Designing a minibinder against a PadR family transcriptional regulator

The target was a PadR family transcriptional regulator from the Terrabacteria group, or possibly one domain of it: MADIRKQIKKGLLEIAVLDLLLEDDSYGYVIIQKLKEYSDGIFDLKEGTLYPILYRLEDSKYIESYWKTMNELRSKPRKYYKITNEGRKVFSEILEDYNFITGGLNSILNRRKEGKGV

The starting binder was a 63-residue minibinder: HSNESEEERKARMARELQARIDRLLAQLVKELDRNGDDEESEEARRLMDELNATFEALHAAMQ

Modelled complex:
């Protein structure tokens, strides 16, 4: 099974992907570059890791895809992803759950710091 | 194929690579659903590696 560090990153990765799509529609390469840049390398992925996440988010109707061709520069079309209204709602719920759960963890951790003295 | 232009050949290659990506992705998601999201399984790693290599080829063909 994946180690605890991988499990933590995996749970956070969906939040990060949805947040990036809240800002702008994007295609896979750009999503990968932004995850790495904005996280200072913490989220350093390849398409083989990202695309199963995108597939499941699209299957759940939280995102949708469309093909976009650049202007007269003869660019080949790229598959862009867009967050849906249901995706925006679920992002807010997931983020609230994350904050609530991590708040609980911090309460446990801070209890030892306050009470121990050792 | 004997009368196929270079640009037509590149476009065909890109379509074929994209179709392969779609198939590999569907297989990978099916494997992850079956094994409880174990990305370290031998089959999942094989599919992820193959998917990464196919995306690399697609990026090169779209240059």
């Amino acid at each position: 099974m994946a180690d605890i560090r991988k499990q933590i990153k995996k749970g956070l990765l969906e939040i990060a992907v949805l947040d990036l799509l809240l800002e702008d529609d994007s295609y896979g390469y750009v999503i990968i570059q932004k995850l790495k840049e904005y996280s200072d390398g913490i989220f350093d992925l390849k398409e083989g890791t990202l695309y199963p996440i995108l597939y499941r988010l699209e299957d759940s109707k939280y995102i949708e895809s469309y093909w976009k061709t650049m202007n007269e520069l003869r660019s080949k079309p790229r598959k862009y992803y867009k967050i849906t209204n249901e995706g925006r709602k679920v992002f807010s719920e997931i983020l609230e759950d994350y904050n609530f759960i991590t708040g609980g963890l911090n309460s446990i951790l801070n209890r030892r710091k306050e009470g121990k003295g050792v | 194929h004997s009368n196929e232009s270079e640009e037509e050949r590149k476009a065909r290659m890109a379509r074929e690579l994209q179709a392969r990506i779609d198939r590999l992705l569907a297989q990978l998601v099916k494997e992850l659903d079956r094994n409880g999201d174990d990305e370290e399984s031998e089959e999942a790693r094989r599919l992820m590696d193959e998917l990464n290599a196919t995306f690399e080829a697609l990026h090169a063909a779209m240059q």

All the structures and outcomes described here were predicted by a model, and none came from an experiment.

The binder lay against the target with two helices. Its Leu25, Leu28, Val29 and Leu32 covered a helical patch formed by target Tyr51, Pro52 and Tyr55, while its second helix crossed target Lys46 to Thr49. At one end, binder Asp33, Asp37 and Glu40 made salt bridges with a basic cluster of target Lys6, Lys10 and Arg56. At the other, the binder reached target Trp67 and Arg78, both on strands, and the loop between them. Each variant was compared with the parent sequence, meaning the best design up to that point.

The mutation L25W put tryptophan in place of a first-helix leucine that rested on target Tyr51, Pro52 and Tyr55. The variant ranked far lower and was dropped. The model could no longer place the binder with confidence, so there were no new contacts to interpret. Probably the indole ring was too bulky for the space the leucine had filled.

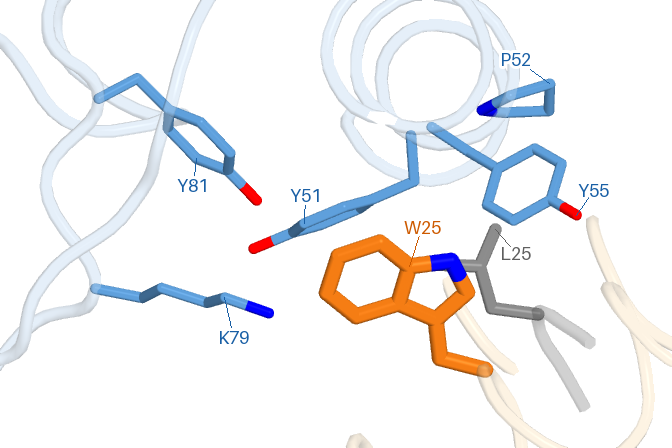
L25W is shown near target Tyr51, Pro52 and Tyr55, with the old side chain in gray, the new one in orange and target residues in blue. The close-ups each come from a single predicted structure, whose polar contacts are dashed; a bond that most other predictions lack is treated as absent in the text.

Q18Y changed a first-helix glutamine that lay against target Trp67. This variant was predicted to bind more tightly and became the parent sequence. The tyrosine kept the Trp67 contact and added a hydrogen bond to the backbone of target Pro77, while the backbone of binder Gln63 gained one to target Lys76. Tyrosine likely suited the spot by offering both a ring for the tryptophan and a hydroxyl for exposed backbone.

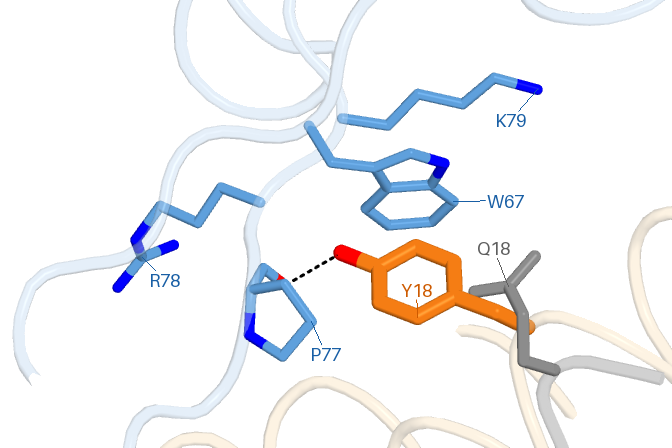
Q18Y is shown with target Trp67, Pro77, Arg78 and Lys79.

On the second helix, F55G removed a phenylalanine ring that leaned on target Glu47 and Tyr51. The modelled interaction got stronger, and the mutation was carried forward. Glycine only grazed Glu47, but binder Glu7 and Arg15 now reached target Arg74 and Pro77, respectively. The hydrogen bond from binder Tyr18 moved to the backbone of target Lys79, and binder Val29 and Leu32 came off target Pro52. Such scattered changes suggest that losing the ring let the whole binder settle differently.

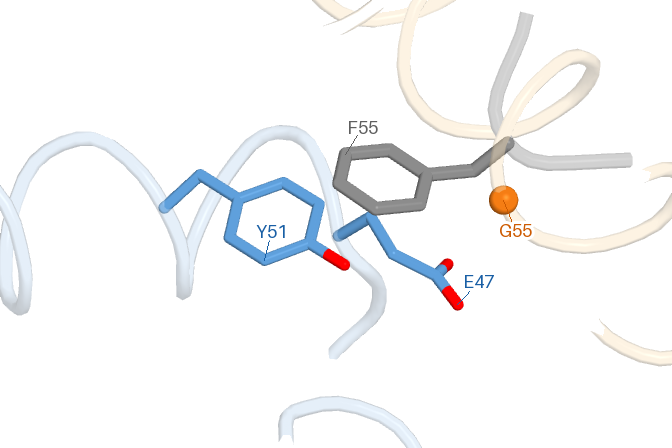
F55G appears beside target Glu47 and Tyr51.

M48F exchanged a second-helix methionine, then sitting against target Gly48, for phenylalanine. It was expected to reduce affinity sharply and was discarded. The ring made only glancing contact with target Gly48 and Pro52. Binder Leu51 also left Gly48, binder Asn52 lost its hydrogen bond to the target's Glu47 backbone, and binder Asp37 lost its salt bridge to target Arg56. A rigid ring may have prevented the close approach that a flexible methionine allowed.

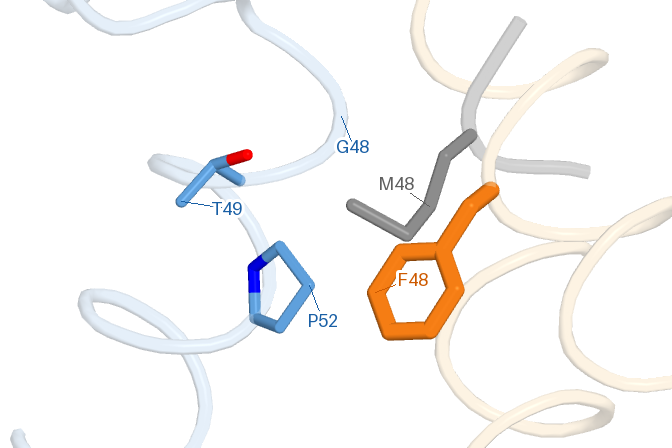
M48F is drawn with target Gly48, Thr49 and Pro52.

L32V shortened a first-helix leucine that by now only brushed target Arg56. The variant came out far behind in the prediction, so the leucine stayed. Valine had no lasting contact with the target, and the salt bridge from binder Asp37 to Arg56 disappeared. Those changes hardly explain so large a drop, though valine's lower preference for helices may have contributed.

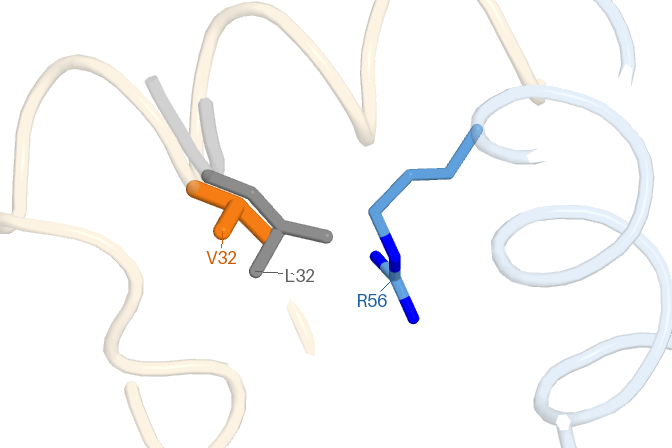
L32V is shown near target Arg56.

One variant combined E7D, L25M and L32F on the first helix. In the parent sequence, Glu7 touched target Arg74, Leu25 covered target Tyr51, Pro52 and Tyr55, and Leu32 skimmed target Arg56. The combination was predicted to bind more weakly and was set aside. Asp7 held no stable contact and Met25 kept only the tyrosines, while binder Arg15 slipped off target Pro77. Binder Phe32 and Val29 reached Pro52, and binder Asp33 paired with Arg56. The losses may have outweighed these gains, but no single mutation could be blamed.

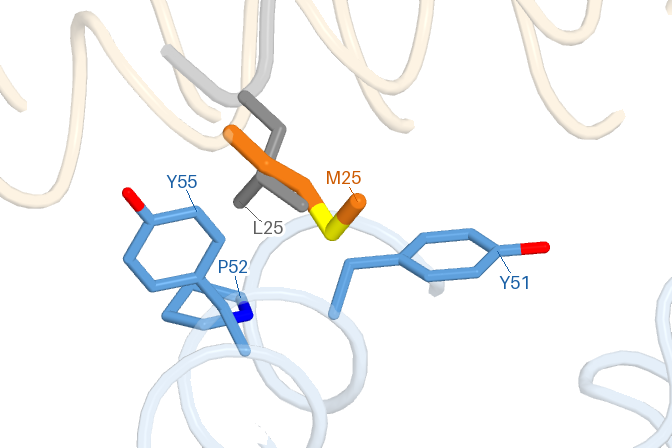
L25M appears with target Tyr51, Pro52 and Tyr55.

H59N replaced a second-helix histidine lying against target Tyr29. The ranking was essentially unchanged, and the parent sequence was retained. Asparagine still met Tyr29 and added a hydrogen bond to target Glu47, while binder Glu7 lost target Arg74. Either polar side chain seemed to serve here.

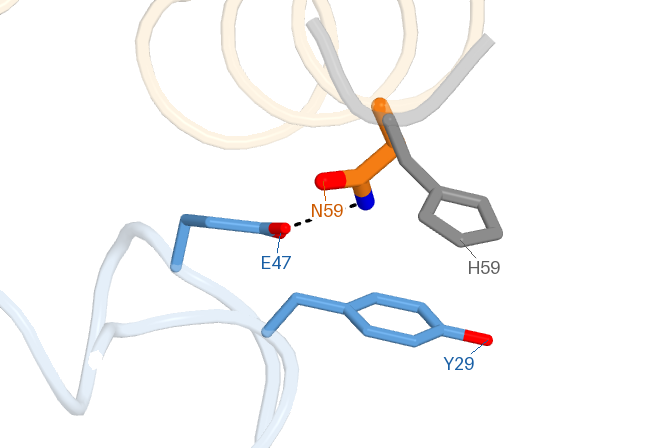
H59N is drawn beside target Tyr29 and Glu47.

R15Q altered a first-helix arginine that touched target Pro77 and hydrogen-bonded to the backbone of target Ser75. Predicted affinity stayed about the same, and the mutation was not kept. Glutamine made no consistent contact with the target, which suggests that the arginine's contacts had brought little net benefit.

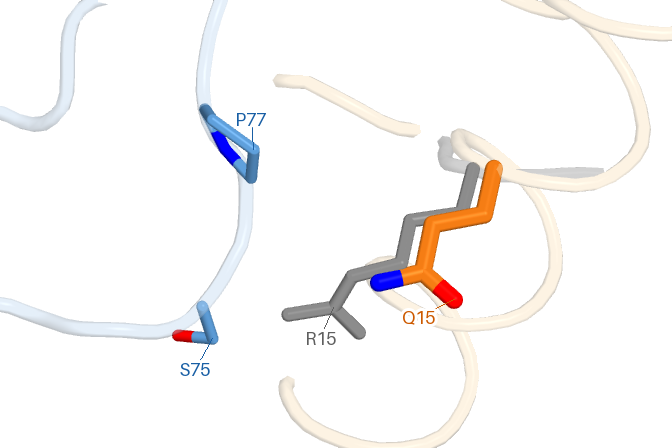
R15Q is shown with target Ser75 and Pro77.

Y18L, E56K and A61S came together. Binder Tyr18 lay against target Trp67, Arg78 and Lys79 and bonded to the Lys79 backbone. On the second helix, Glu56 lightly touched target Lys46 and Glu47, as Ala61 did target Lys76. This variant ranked much lower and was dropped, with no reliable placement of the binder. Losing the tyrosine's ring and hydroxyl is a plausible cause, but so is putting a positive charge near Lys46, and the effects could not be separated.

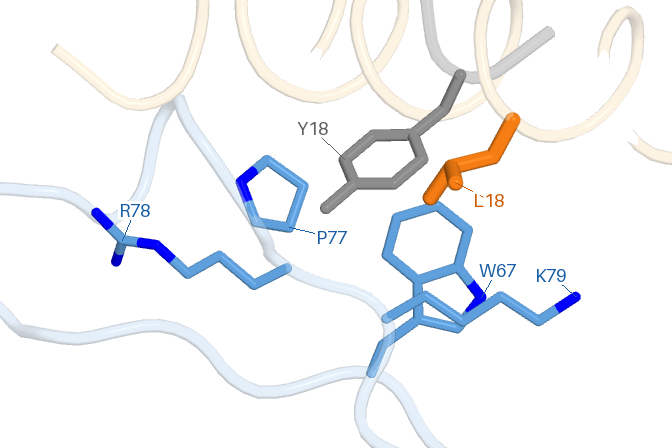
Y18L appears with target Trp67, Pro77, Arg78 and Lys79.

The next variant carried R15L, L25T and M62Q. Binder Arg15 had met target Ser75 and Pro77, Leu25 had covered target Tyr51, Pro52 and Tyr55, and Met62, on the second helix, had rested on target Lys76 and Arg78. The variant came out ahead in the prediction, and all three mutations entered the parent sequence.

Leu15 now lay against target Trp67 and Pro77, Thr25 kept both target tyrosines, and Gln62 hydrogen-bonded to the Pro77 backbone and, through its own backbone, to Lys76. Binder Glu7, Ala11 and Val29 gained contacts with target Leu73, Pro77 and Pro52, respectively. A better hydrophobic and polar fit around the target loop may explain the gain, though the credit belongs to the set.

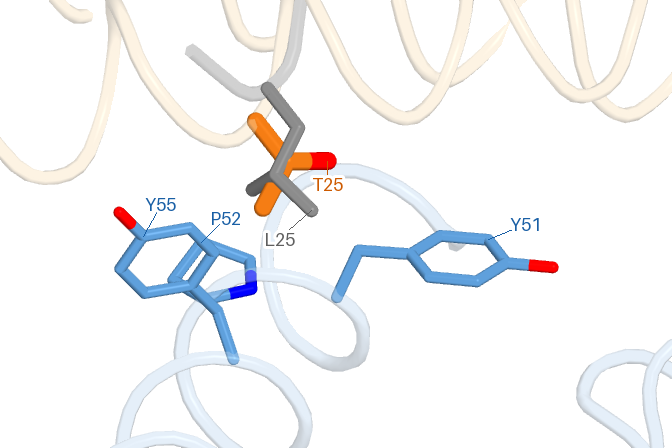
L25T is shown against target Tyr51, Pro52 and Tyr55.

I21V trimmed a first-helix isoleucine that touched target Tyr51. The modelled interaction was about as strong as before, and isoleucine stayed. Valine reached the same tyrosine, so the extra carbon appeared dispensable.

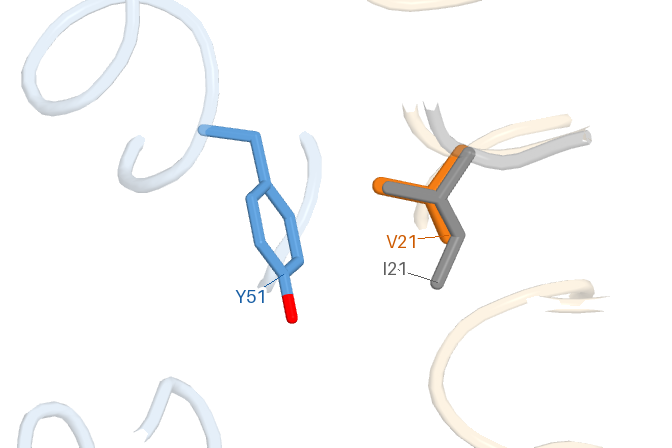
I21V is drawn next to target Tyr51.

In the binder's connecting loop, S41T changed a serine that had no regular contact with the target. The variant ranked about level and was not adopted. Threonine also stayed clear of the target, which probably explains why it mattered so little.

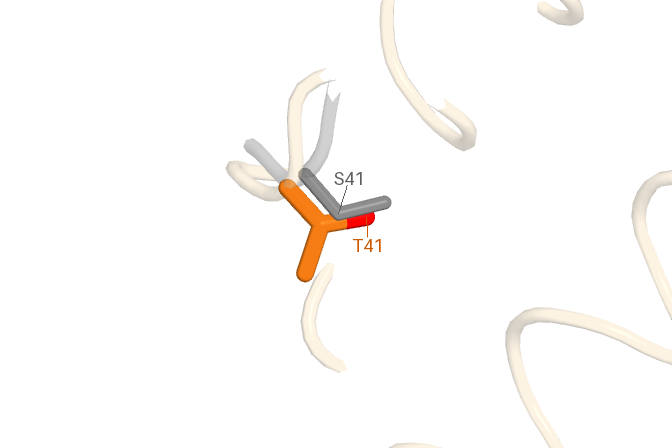
S41T is shown with no target residue close enough to be drawn.

D22E lengthened a first-helix aspartate that formed a salt bridge with target Lys79. Expected affinity hardly moved, leaving the parent sequence in place. Glutamate preserved the bridge, although binder Glu7 lost target Leu73. The flexible lysine could presumably accommodate either length of acid.

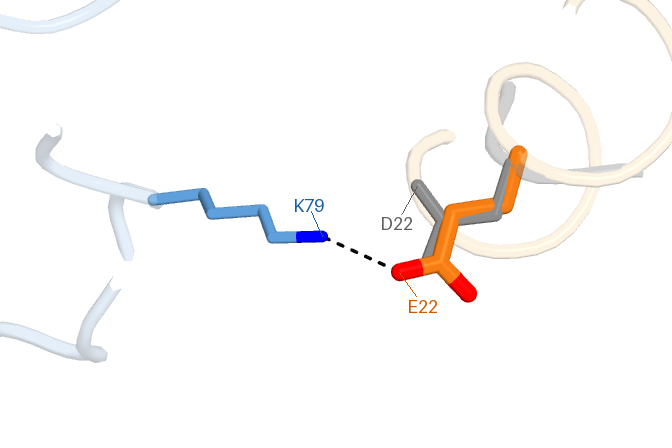
D22E appears beside target Lys79.

A14E, L15F and L28N changed three nonpolar residues on the first helix. Ala14 had touched target Pro77, Leu15 target Trp67 and Pro77, and Leu28 target Pro52. The modelled interaction got much weaker, and none was kept. Glu14 merely brushed target Lys76, Phe15 found no stable partner, and Asn28 only grazed Pro52. Binder Glu7, Ala11 and Tyr18 lost contacts too, while binder Leu51 and Gln62 gained some. Polar side chains may have matched the prolines poorly, or phenylalanine may not have fitted the leucine's niche.

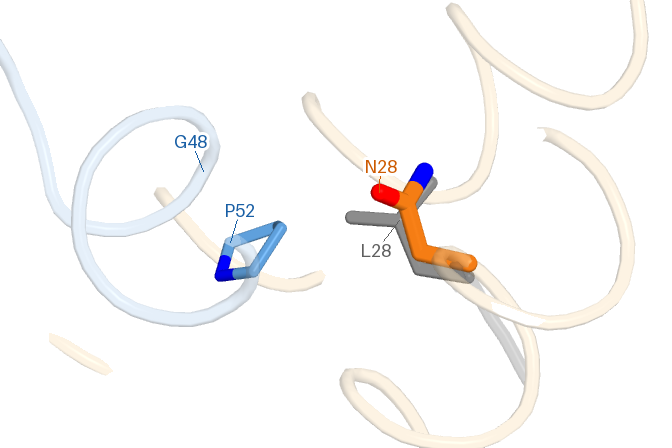
L28N is shown with target Gly48 and Pro52.

M48I put isoleucine in place of the binder methionine facing target Gly48. The prediction was roughly a tie, so methionine remained. Isoleucine held the same contact. Together with M48F, which was made in an earlier parent sequence, this suggests that the position accepted aliphatic chains more readily than an aromatic ring.

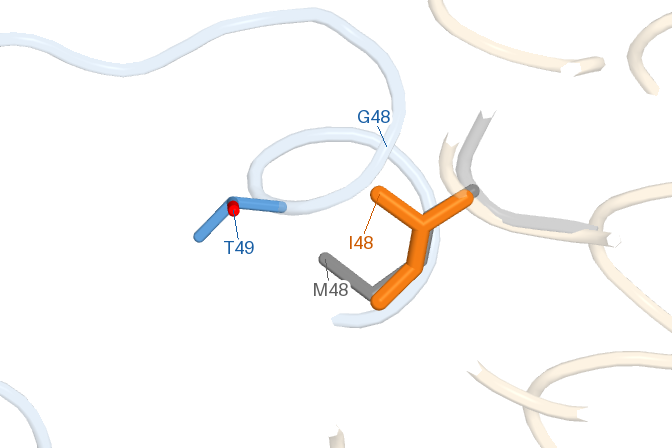
M48I is drawn with target Gly48 and Thr49.

I21W, T25I and A26Y enlarged three neighbours on the first helix. Ile21 had rested on target Tyr51 and Thr25 on target Tyr51 and Tyr55, while Ala26 just reached Tyr55. The variant was predicted to bind far more weakly and was discarded. Each new side chain met the same tyrosines, and binder Tyr18 gained a hydrogen bond to the target's Pro77 backbone. However, binder Glu7, Ala11 and Leu15 lost target Leu73, Pro77 and Trp67, respectively. The combined bulk may have levered the start of the helix away.

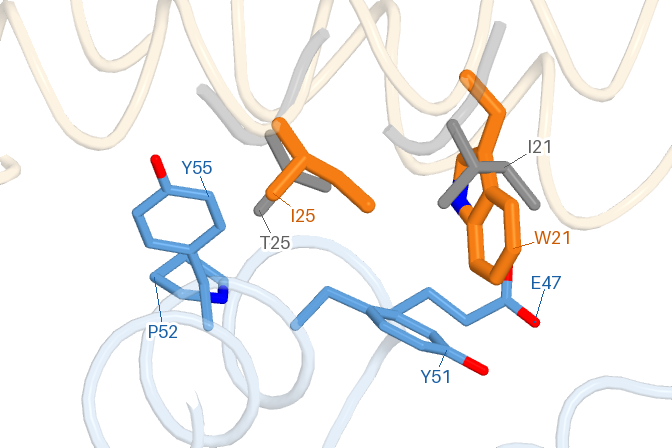
T25I and I21W appear with target Glu47, Tyr51, Pro52 and Tyr55.

Another variant joined A11Y, E40R and Q63A. Binder Ala11 sat against target Ser75 and Pro77, Glu40 in the connecting loop paired with target Lys6, and the terminal Gln63 skimmed target Lys76. It ranked about the same and was not carried forward. Tyr11 and Ala63 kept their predecessors' contacts, while Arg40 made no lasting one. The Lys6 salt bridge may have been worth little, unless another mutation offset its loss.

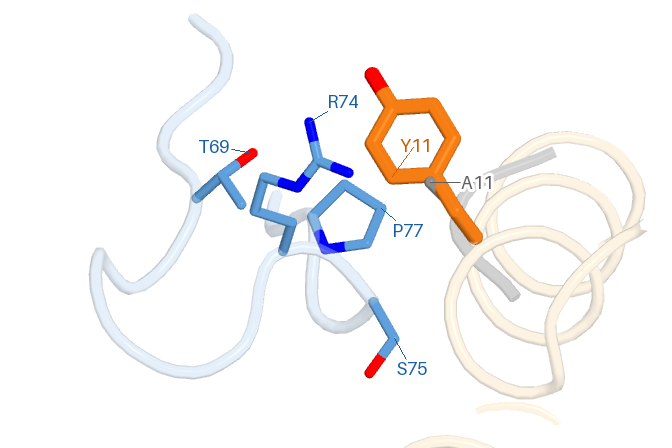
A11Y is shown near target Thr69, Arg74, Ser75 and Pro77.

I21V, L28F and N52E spanned both binder helices. Ile21 touched target Tyr51 and Leu28 target Pro52, while Asn52 lay against target Lys46 and hydrogen-bonded to the backbone of target Glu47 and Gly48. The set was expected to reduce affinity and was dropped. Val21 and Phe28 kept their partners, and Glu52 touched Lys46 and Gly48 but without the hydrogen bonds. Among other shifts, binder Glu39 replaced Asp37 at target Lys10, and binder Glu7 and Ala14 lost target Leu73 and Pro77. Since I21V alone had been neutral, the larger ring or the lost amide was the likelier cause.

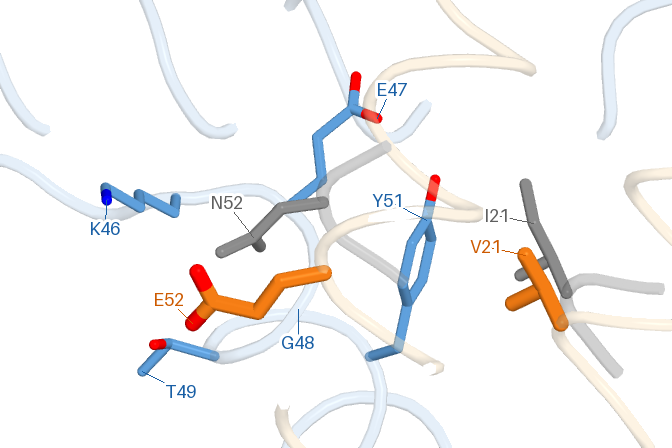
N52E and I21V are drawn with target Lys46, Glu47, Gly48, Thr49 and Tyr51.

The best design overall carried R15L, Q18Y, L25T, F55G and M62Q. It ranked far higher than the starting binder, and its interface was predicted with confidence.

Its sequence was: HSNESEEERKARMALELYARIDRLTAQLVKELDRNGDDEESEEARRLMDELNATGEALHAAQQ

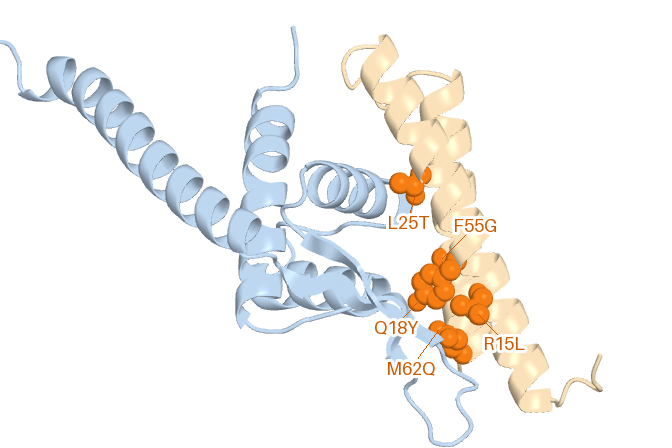
The whole final complex is shown with the target in pale blue, the binder in pale orange and the side chains that differ from the start as orange spheres.

The predictions favored a binder that engaged the target's strands and loop while lying close to its helical patch. The best-supported choices, each made alone, were tyrosine at binder position 18, meeting target Trp67 and nearby backbone, and glycine instead of phenylalanine at 55. Leucine at 15, threonine at 25 and glutamine at 62 were favored as a group.

The rest of the preferred interface used aliphatic binder residues at 21, 28 and 29 over target Tyr51, Pro52 and Tyr55, methionine or isoleucine at 48 against target Gly48, and asparagine at 52 for backbone hydrogen bonds. Binder acids at 22, 33 and 37 met target Lys79, Arg56 and Lys10, although none of those charges was tested by removal. Positions 41 and 59 tolerated modest swaps.

The predictions disfavored tryptophan at binder position 25, phenylalanine at 48, and valine in place of leucine at 32. With less certainty, because the mutations came in groups, they also argued against crowding target Tyr51 and Tyr55 with large side chains, placing polar residues at binder positions 14 and 28 opposite the prolines, and giving up the amide at 52.